Engineer: The target is the phosphocarrier protein HPr from Leptotrichiaceae: MSKTVTIINETGIHTRPGSVIVKKAKEFKEDGTQIMLSYNGKEAKADSLVKILSLGIKKDAEVIVSAEGPSAEKAIEEMAELLSTLVD

The starting nanobody, numbered sequentially along its chain, is: QVQLVESGGGLVQPGGSLRLSCAASGFTLDGEYVDEVGWFRQAPGQGLEAVAAIDLEDDDIYYADSVKGRFTISRDNSKNTLYLQMNSLRAEDTAVYYCAAFVIDYLRGGEFLDYWGQGTLVTVSS

A model of the two together, with the target as the first chain:
């Protein structure tokens, strides 16, 4: 279960936009749902800021959102919407 | 007042070792407040690169592929200090190394805060 989104933020995913991603992921973590982001063959759990930053996501990146757990479908939908509209 | 102070940088020959220290004040490295701590580096003319980090919620450790097997991140909570042991140093490890801490502060409505030291220079050169 996954969805691909394009990053529109001019500066890509730095600390501030990364923190928004982390906060969303931690909301789902409470019931055991784990969100993952994939880019250029690398994968990171979305609740770790450092791992998100390590992906090196830039403007126009194609990022794959996946999730496992009780709310996986909702998590993918909400994270994908967040990522597709994320700006500084 | 939260403060991070790096030390231990310097000039070293290829193949050498250095140990970086990051003294924290104004918070503890036990995960009660801070969510993640780690080391970043910036080489001349390059962007900032995550080197190693500890997720303080579950103690999960991250290493960049370029440093795996050569660098070890650790902490000593009694000294409130984060460490980076750097072995088998290479010219491409030359950079300013920064200690950083990241917080989601629920007492401030979930505000995100990032704290950075001023950096310590590591030069690997013959």
């Amino acid at each position: 279960m996954s969805k691909t989104v394009t990053i529109i933020n001019e500066t890509g995913i730095h600390t501030r936009p990364g923190s928004v991603i982390v906060k969303k992921a931690k909301e789902f973590k409470e019931d055991g749902t784990q969100i993952m982001l994939s880019y250029n063959g690398k994968e990171a759990k979305a609740d770790s800021l450092v791992k998100i930053l390590s992906l090196g996501i830039k403007k126009d990146a194609e990022v794959i959102v996946s999730a496992e757990g009780p709310s996986a479908e909702k998590a993918i939908e909400e994270m994908a919407e967040l990522l597709s509209t994320l700006v500084d | 007042q939260v403060q991070l102070v790096e030390s231990g940088g310097g000039l070293v020959q290829p193949g050498g070792s250095l140990r970086l220290s990051c003294a924290a004040s104004g918070f503890t490295l036990d995960g009660e407040y801070v969510d993640e701590v780690g080391w970043f580096r910036q080489a001349p003319g390059q962007g900032l690169e995550a080197v190693a980090a500890i997720d303080l919620e579950d103690d999960d450790i991250y290493y960049a592929d370029s440093v795996k097997g050569r660098f070890t991140i650790s902490r000593d909570n009694s000294k409130n200090t984060l460490y980076l042991q750097m072995n088998s140093l290479r010219a491409e490890d030359t950079a300013v190394y920064y200690c950083a801490a990241f917080v989601i502060d629920y007492l401030r409505g979930g505000e995100f805060l990032d704290y950075w030291g001023q950096g310590t220079l590591v030069t690997v050169s013959s």

Analyst: All structures and binding effects here are computational predictions, with nothing measured.

Engineer: What happens with binder mutations Asp55 to Thr, Asp58 to Trp and Asp60 to Trp?

Analyst: Predicted affinity is far lower. These CDR2 aspartates originally form salt bridges with target Lys45, and Asp60 also reaches target Lys51. The variant cannot be placed reliably, plausibly because it strips away the whole acidic cluster facing those lysines.

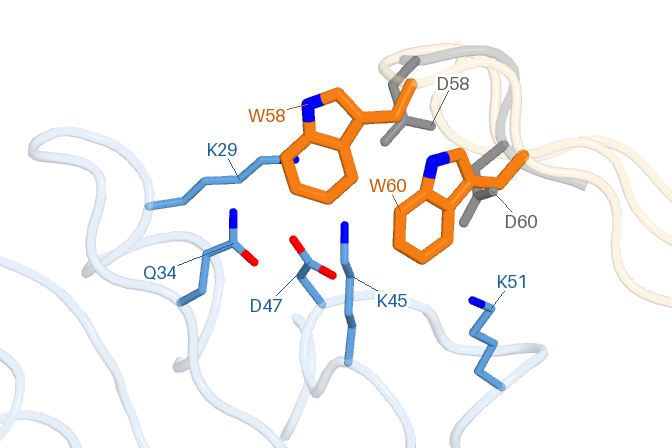
Binder Asp58 to Trp and Asp60 to Trp near target Lys45 and Lys51, with old side chains gray, new ones orange and target residues blue. Each close-up shows one of several predicted models, with close polar atoms joined by dashes; the text goes by what most predictions agree on, which may be fewer bonds.

Engineer: And Glu36 to Leu with Gly110 to Asp?

Analyst: A large predicted loss. Glu36 in CDR1 hydrogen-bonds to target Ser48 and the backbone of Leu49 and Val50. Leucine packs there, but its side chain cannot hydrogen-bond. Binder position 110 also loses its backbone bond to target Lys23, and the pose shifts.

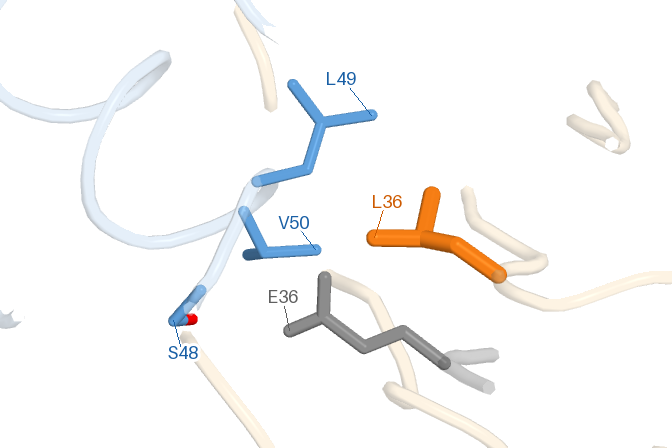
Binder Glu36 to Leu beside target Ser48, Leu49 and Val50.

Engineer: What about Glu36 to Phe, Ile104 to Glu and Phe112 to Thr?

Analyst: That ranks far lower, with no dependable pose. Besides Glu36's hydrogen bonding, it removes hydrophobic CDR3 side chains: Ile104 from target Val22, Lys23 and Lys26, and Phe112 from target Thr15, Ser19 and Leu49. Any of these could matter.

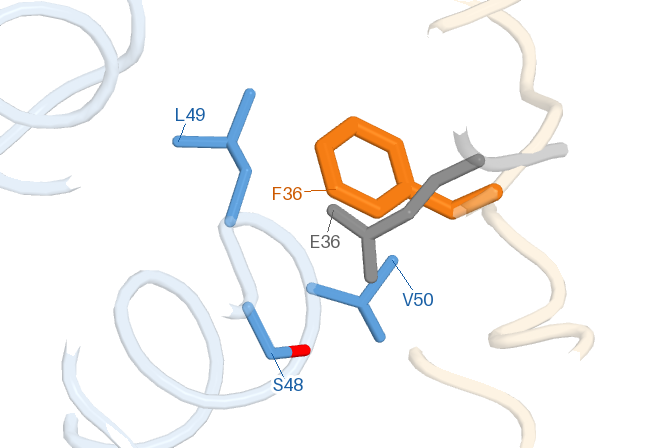
Binder Glu36 to Phe with target Ser48, Leu49 and Val50.

Engineer: Glu36 to Ser, Phe112 to His and Asp114 to Asn?

Analyst: They are predicted to diminish binding. Serine seems too short for glutamate's hydrogen bonds. The binder repositions, with His112 against target Val22 and Lys26, while Asn114 loses a faint contact with target Thr15.

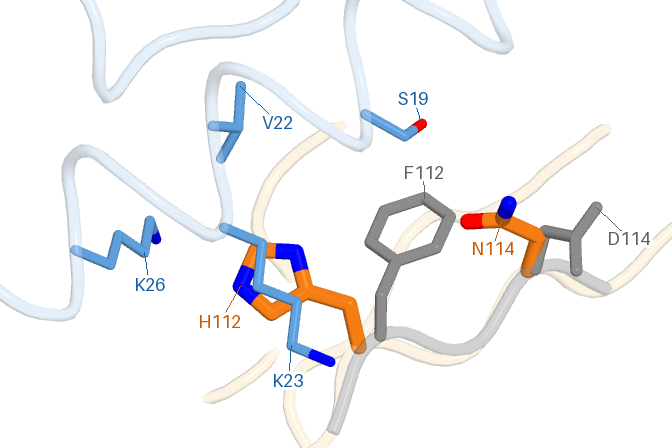
Binder Phe112 to His and Asp114 to Asn with target Val22 and Lys26, the old binder overlaid on the new pose.

Engineer: How do Phe112 to Leu and Leu113 to Lys fare?

Analyst: The variant ranks lower. Leu112 keeps phenylalanine's partners, and position 113 has no lasting target contact either way. Binder Ile104 leaves target Lys23, but the contacts offer no clear explanation.

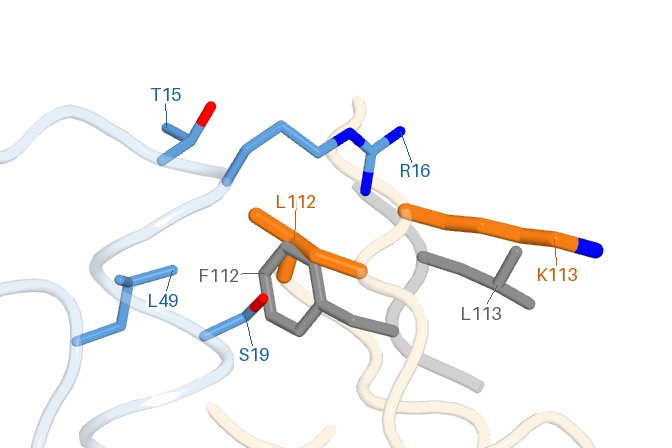
Binder Phe112 to Leu and Leu113 to Lys with target Thr15, Ser19 and Leu49.

Engineer: And Glu57 to Asp with Glu111 to Leu?

Analyst: Predicted affinity is higher, so this becomes the parent sequence. The shorter Asp57 keeps the salt bridge to target Lys29 but loses Lys26. Leu111 grazes target Lys23, where glutamate had no stable partner, and binder Glu36 adds packing against target Leu49. These small changes leave the cause uncertain.

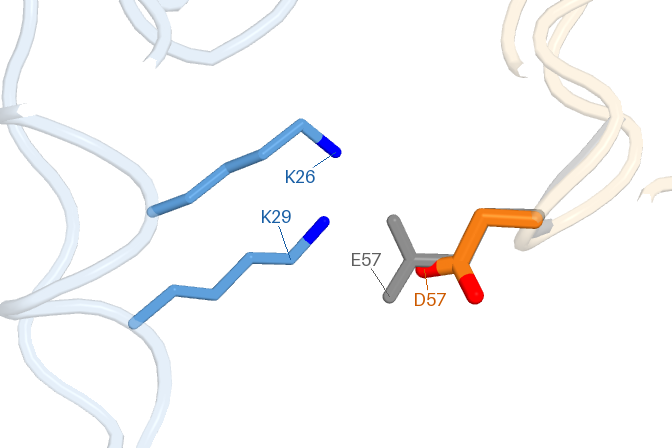
Binder Glu57 to Asp near target Lys26 and Lys29.

Engineer: What of Asp57 to Tyr, Tyr62 to Ser and Phe112 to His?

Analyst: They are predicted to be very damaging, and the binder's placement becomes uncertain. In the parent sequence, Tyr62 covers target Val50, Lys51 and Ser54. Serine probably cannot fill that space, while the other mutations remove an acid and make a hydrophobic contact more polar.

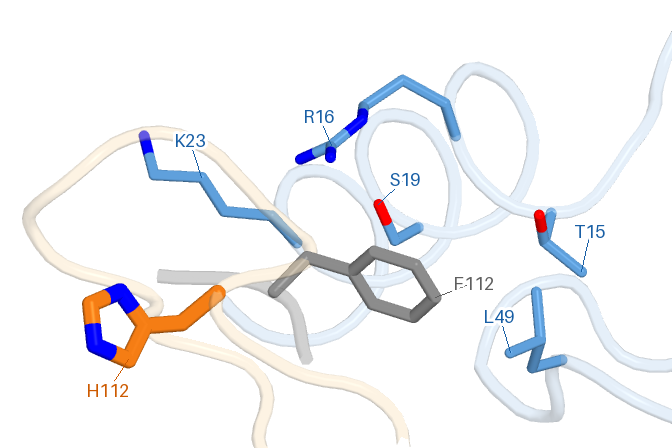
Binder Phe112 to His among target Thr15, Ser19 and Leu49.

Engineer: Asp57 to Thr, Asp58 to Gly and Asp60 to Ser?

Analyst: Predicted affinity is much lower. Salt bridges to target Lys29, Lys45 and Lys51 vanish, and the binder moves. These replacements add little or no bulk, which suggests that lost charge matters here.

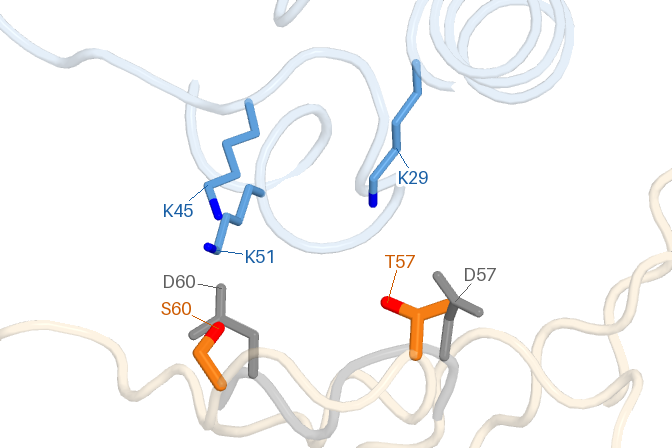
Binder Asp57 to Thr and Asp60 to Ser with target Lys29, Lys45 and Lys51.

Engineer: How about Asp58 to Lys, Tyr62 to Arg and Phe112 to Trp?

Analyst: A large predicted loss, without a trustworthy pose. Lys58 and Arg62 would bring positive charge toward target Lys45 and Lys51, so repulsion is plausible. The larger ring at 112 cannot be judged separately.

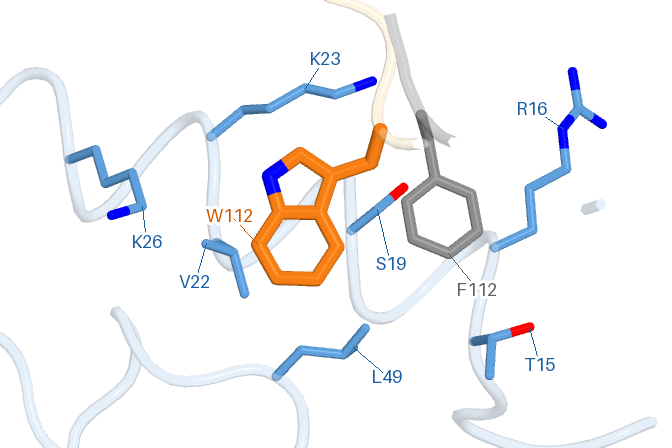
Binder Phe112 to Trp near target Ser19 and Leu49, overlaid on the earlier design's pose.

Engineer: And Ala53 to Gly with Asp114 to Leu?

Analyst: That ranks far lower. Glycine removes the methyl group resting on target Val50, while position 114 still only skims target Thr15. Binder Phe102 also leaves Val50, and other CDR3 contacts go, suggesting looser packing overall.

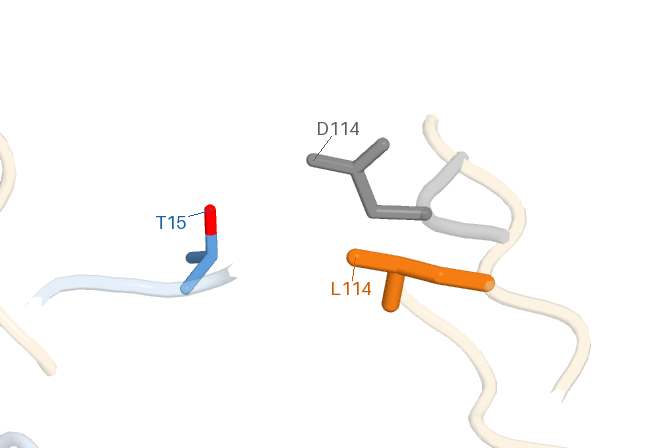
Binder Asp114 to Leu beside target Thr15.

Engineer: Glu36 to Asn, Asp60 to Gly and Tyr62 to Thr?

Analyst: They are predicted to diminish binding sharply, and no reliable arrangement emerges. The original residues grip the target from Lys45 to Ser54 through hydrogen bonds, salt bridges and packing, which smaller, neutral replacements probably cannot maintain.

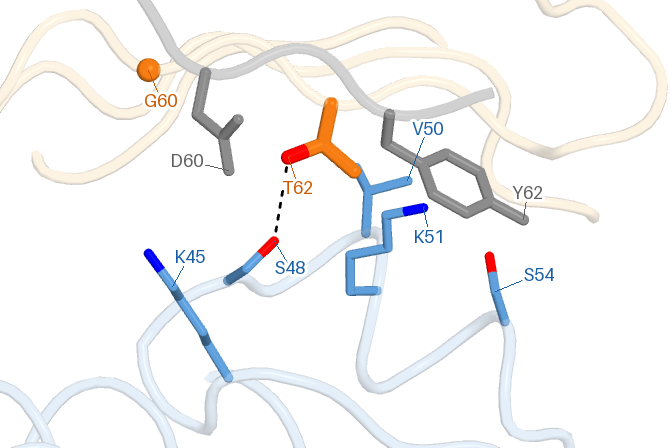
Binder Tyr62 to Thr and Asp60 to Gly with target Lys45, Val50 and Lys51.

Engineer: What about Asp55 to Lys, Phe112 to Leu and Asp114 to Pro?

Analyst: Together they give a predicted gain and enter the parent sequence. Asp55 had only brushed target Asp47; lysine forms a salt bridge with it and packs against Ser48, though close to the target's positive Lys26 and Lys29. Leu112 makes a backbone hydrogen bond to target Ser19 and touches Val22 and Leu49. Pro114 settles against target Thr15, and binder Asp35 pairs with Lys26. No single mutation can take the credit.

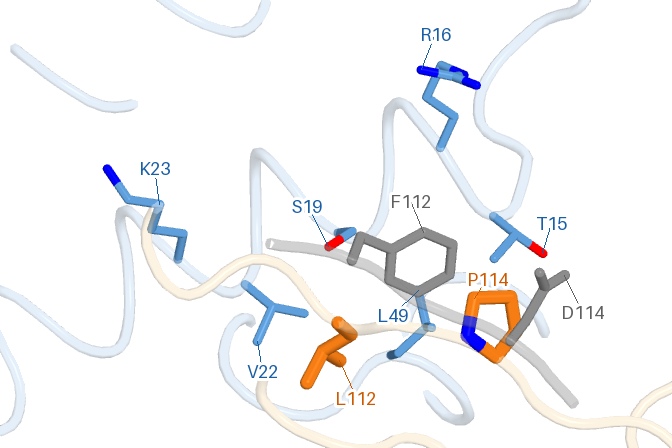
Binder Phe112 to Leu and Asp114 to Pro with target Thr15, Ser19, Val22 and Leu49.

Engineer: And Lys55 to Asn, Asp57 to Gly and Leu111 to Glu?

Analyst: Predicted affinity is lower. The salt bridges to target Asp47 and Lys29 disappear. In the parent sequence, Leu111 now lies against target Ser19, Val20 and Lys23, whereas charged glutamate hardly reaches Ser19.

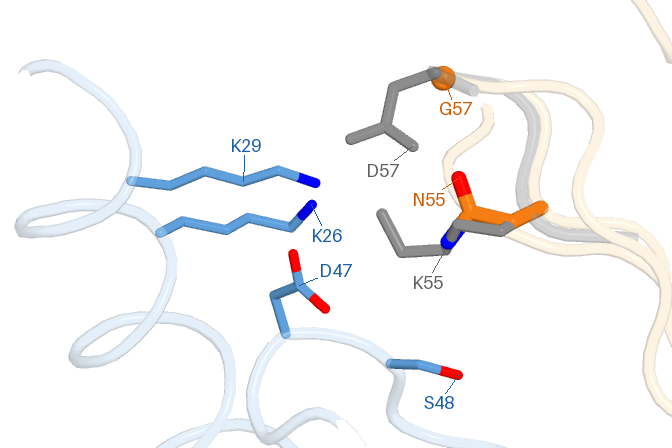
Binder Lys55 to Asn and Asp57 to Gly near target Lys29, Asp47 and Ser48.

Engineer: How do Lys55 to Leu, Ile61 to Thr and Leu113 to Arg fare?

Analyst: They are predicted to boost binding and are carried forward. Leu55 gives up the salt bridge but still rests on target Asp47 and Ser48, perhaps relieving repulsion from Lys26 and Lys29. Binder Asp57 gains a bridge to target Lys26. Thr61 just grazes target Lys51, and position 113 still lacks a steady partner.

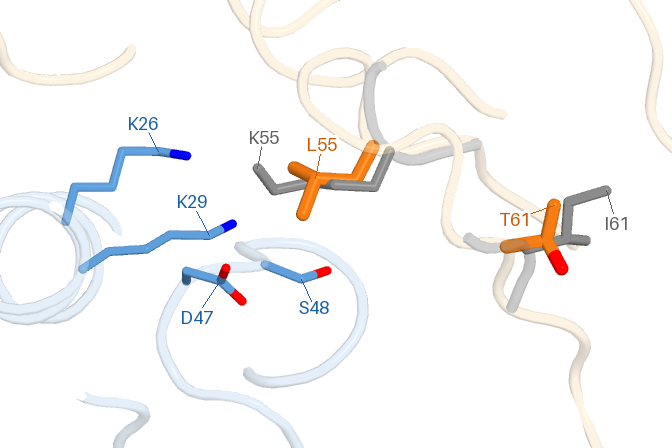
Binder Lys55 to Leu and Ile61 to Thr with target Lys26, Lys29, Asp47 and Ser48.

Engineer: Ala53 to Phe with Tyr62 to Thr?

Analyst: A predicted loss. Phe53 still meets target Val50, but Thr62 retains only target Lys51, losing Val50 and Ser54. Binder Leu111 also leaves target Lys23. The added ring apparently cannot make up for tyrosine's coverage.

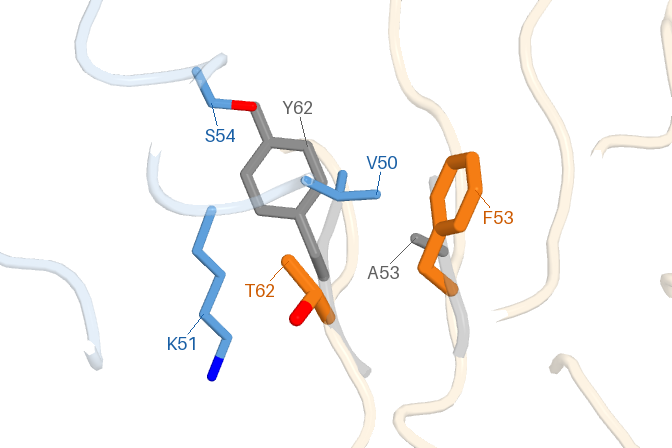
Binder Tyr62 to Thr and Ala53 to Phe with target Val50, Lys51 and Ser54.

Engineer: And Asp35 to Asn, Glu36 to Asp and Leu55 to Asn?

Analyst: That ranks far lower. At position 35, the salt bridge to target Lys26 becomes a hydrogen bond. Both asparagines bond to the backbone of target Asp47, but leucine's packing is gone. Asp36 keeps the backbone bond to target Leu49 while losing the bonds to Ser48 and Val50, suggesting that glutamate's reach matters.

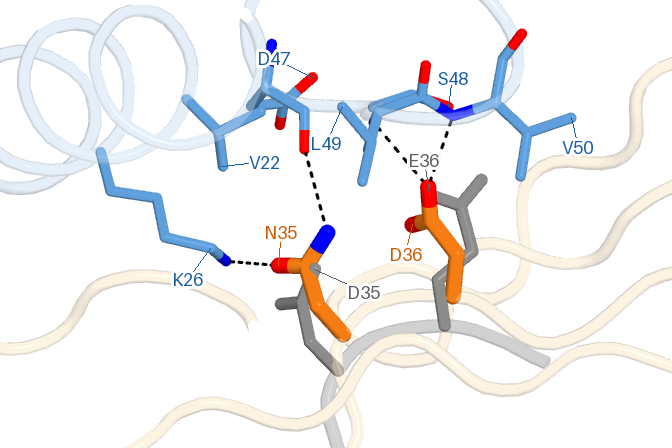
Binder Glu36 to Asp and Asp35 to Asn with target Lys26, Asp47, Ser48, Leu49 and Val50.

Engineer: Which design is best overall?

Analyst: The one carrying Leu55, Asp57, Thr61, Leu111, Leu112, Arg113 and Pro114. It ranks far higher than the start, with a confidently predicted interface: QVQLVESGGGLVQPGGSLRLSCAASGFTLDGEYVDEVGWFRQAPGQGLEAVAAILLDDDDTYYADSVKGRFTISRDNSKNTLYLQMNSLRAEDTAVYYCAAFVIDYLRGGLLRPYWGQGTLVTVSS

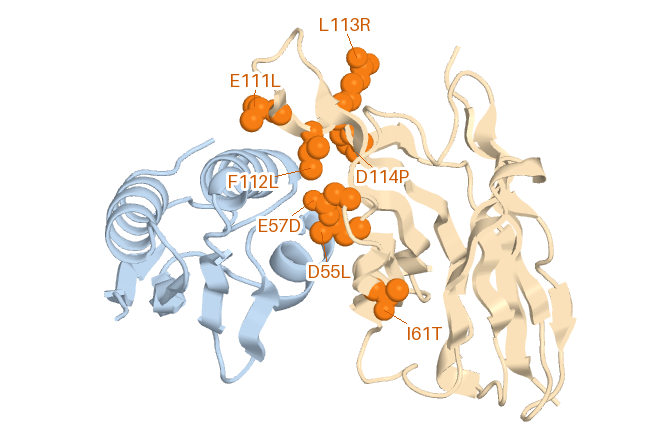
The final complex, with the target pale blue, the binder pale orange and side chains that differ from the start as orange spheres.

Engineer: What does this target want from a binder?

Analyst: The predictions favor acids at binder positions 35, 57, 58 and 60, facing target Lys26, Lys29, Lys45 and Lys51. At 36 they favor glutamate, long enough to hydrogen-bond to target Ser48 and the neighboring backbone. Binder Phe40, Ala53, Tyr62 and Phe102 enclose target Val50, while Leu55 offers uncharged packing beside target Asp47. In CDR3, nonpolar Leu111, Leu112 and Pro114 meet the target helix from Thr15 to Lys23.

Because mutations come in groups, individual preferences remain inferences. Still, the predictions argue against neutralizing or reversing the acidic cluster, replacing Glu36, shrinking Tyr62 or making the hydrophobic CDR3 contacts polar.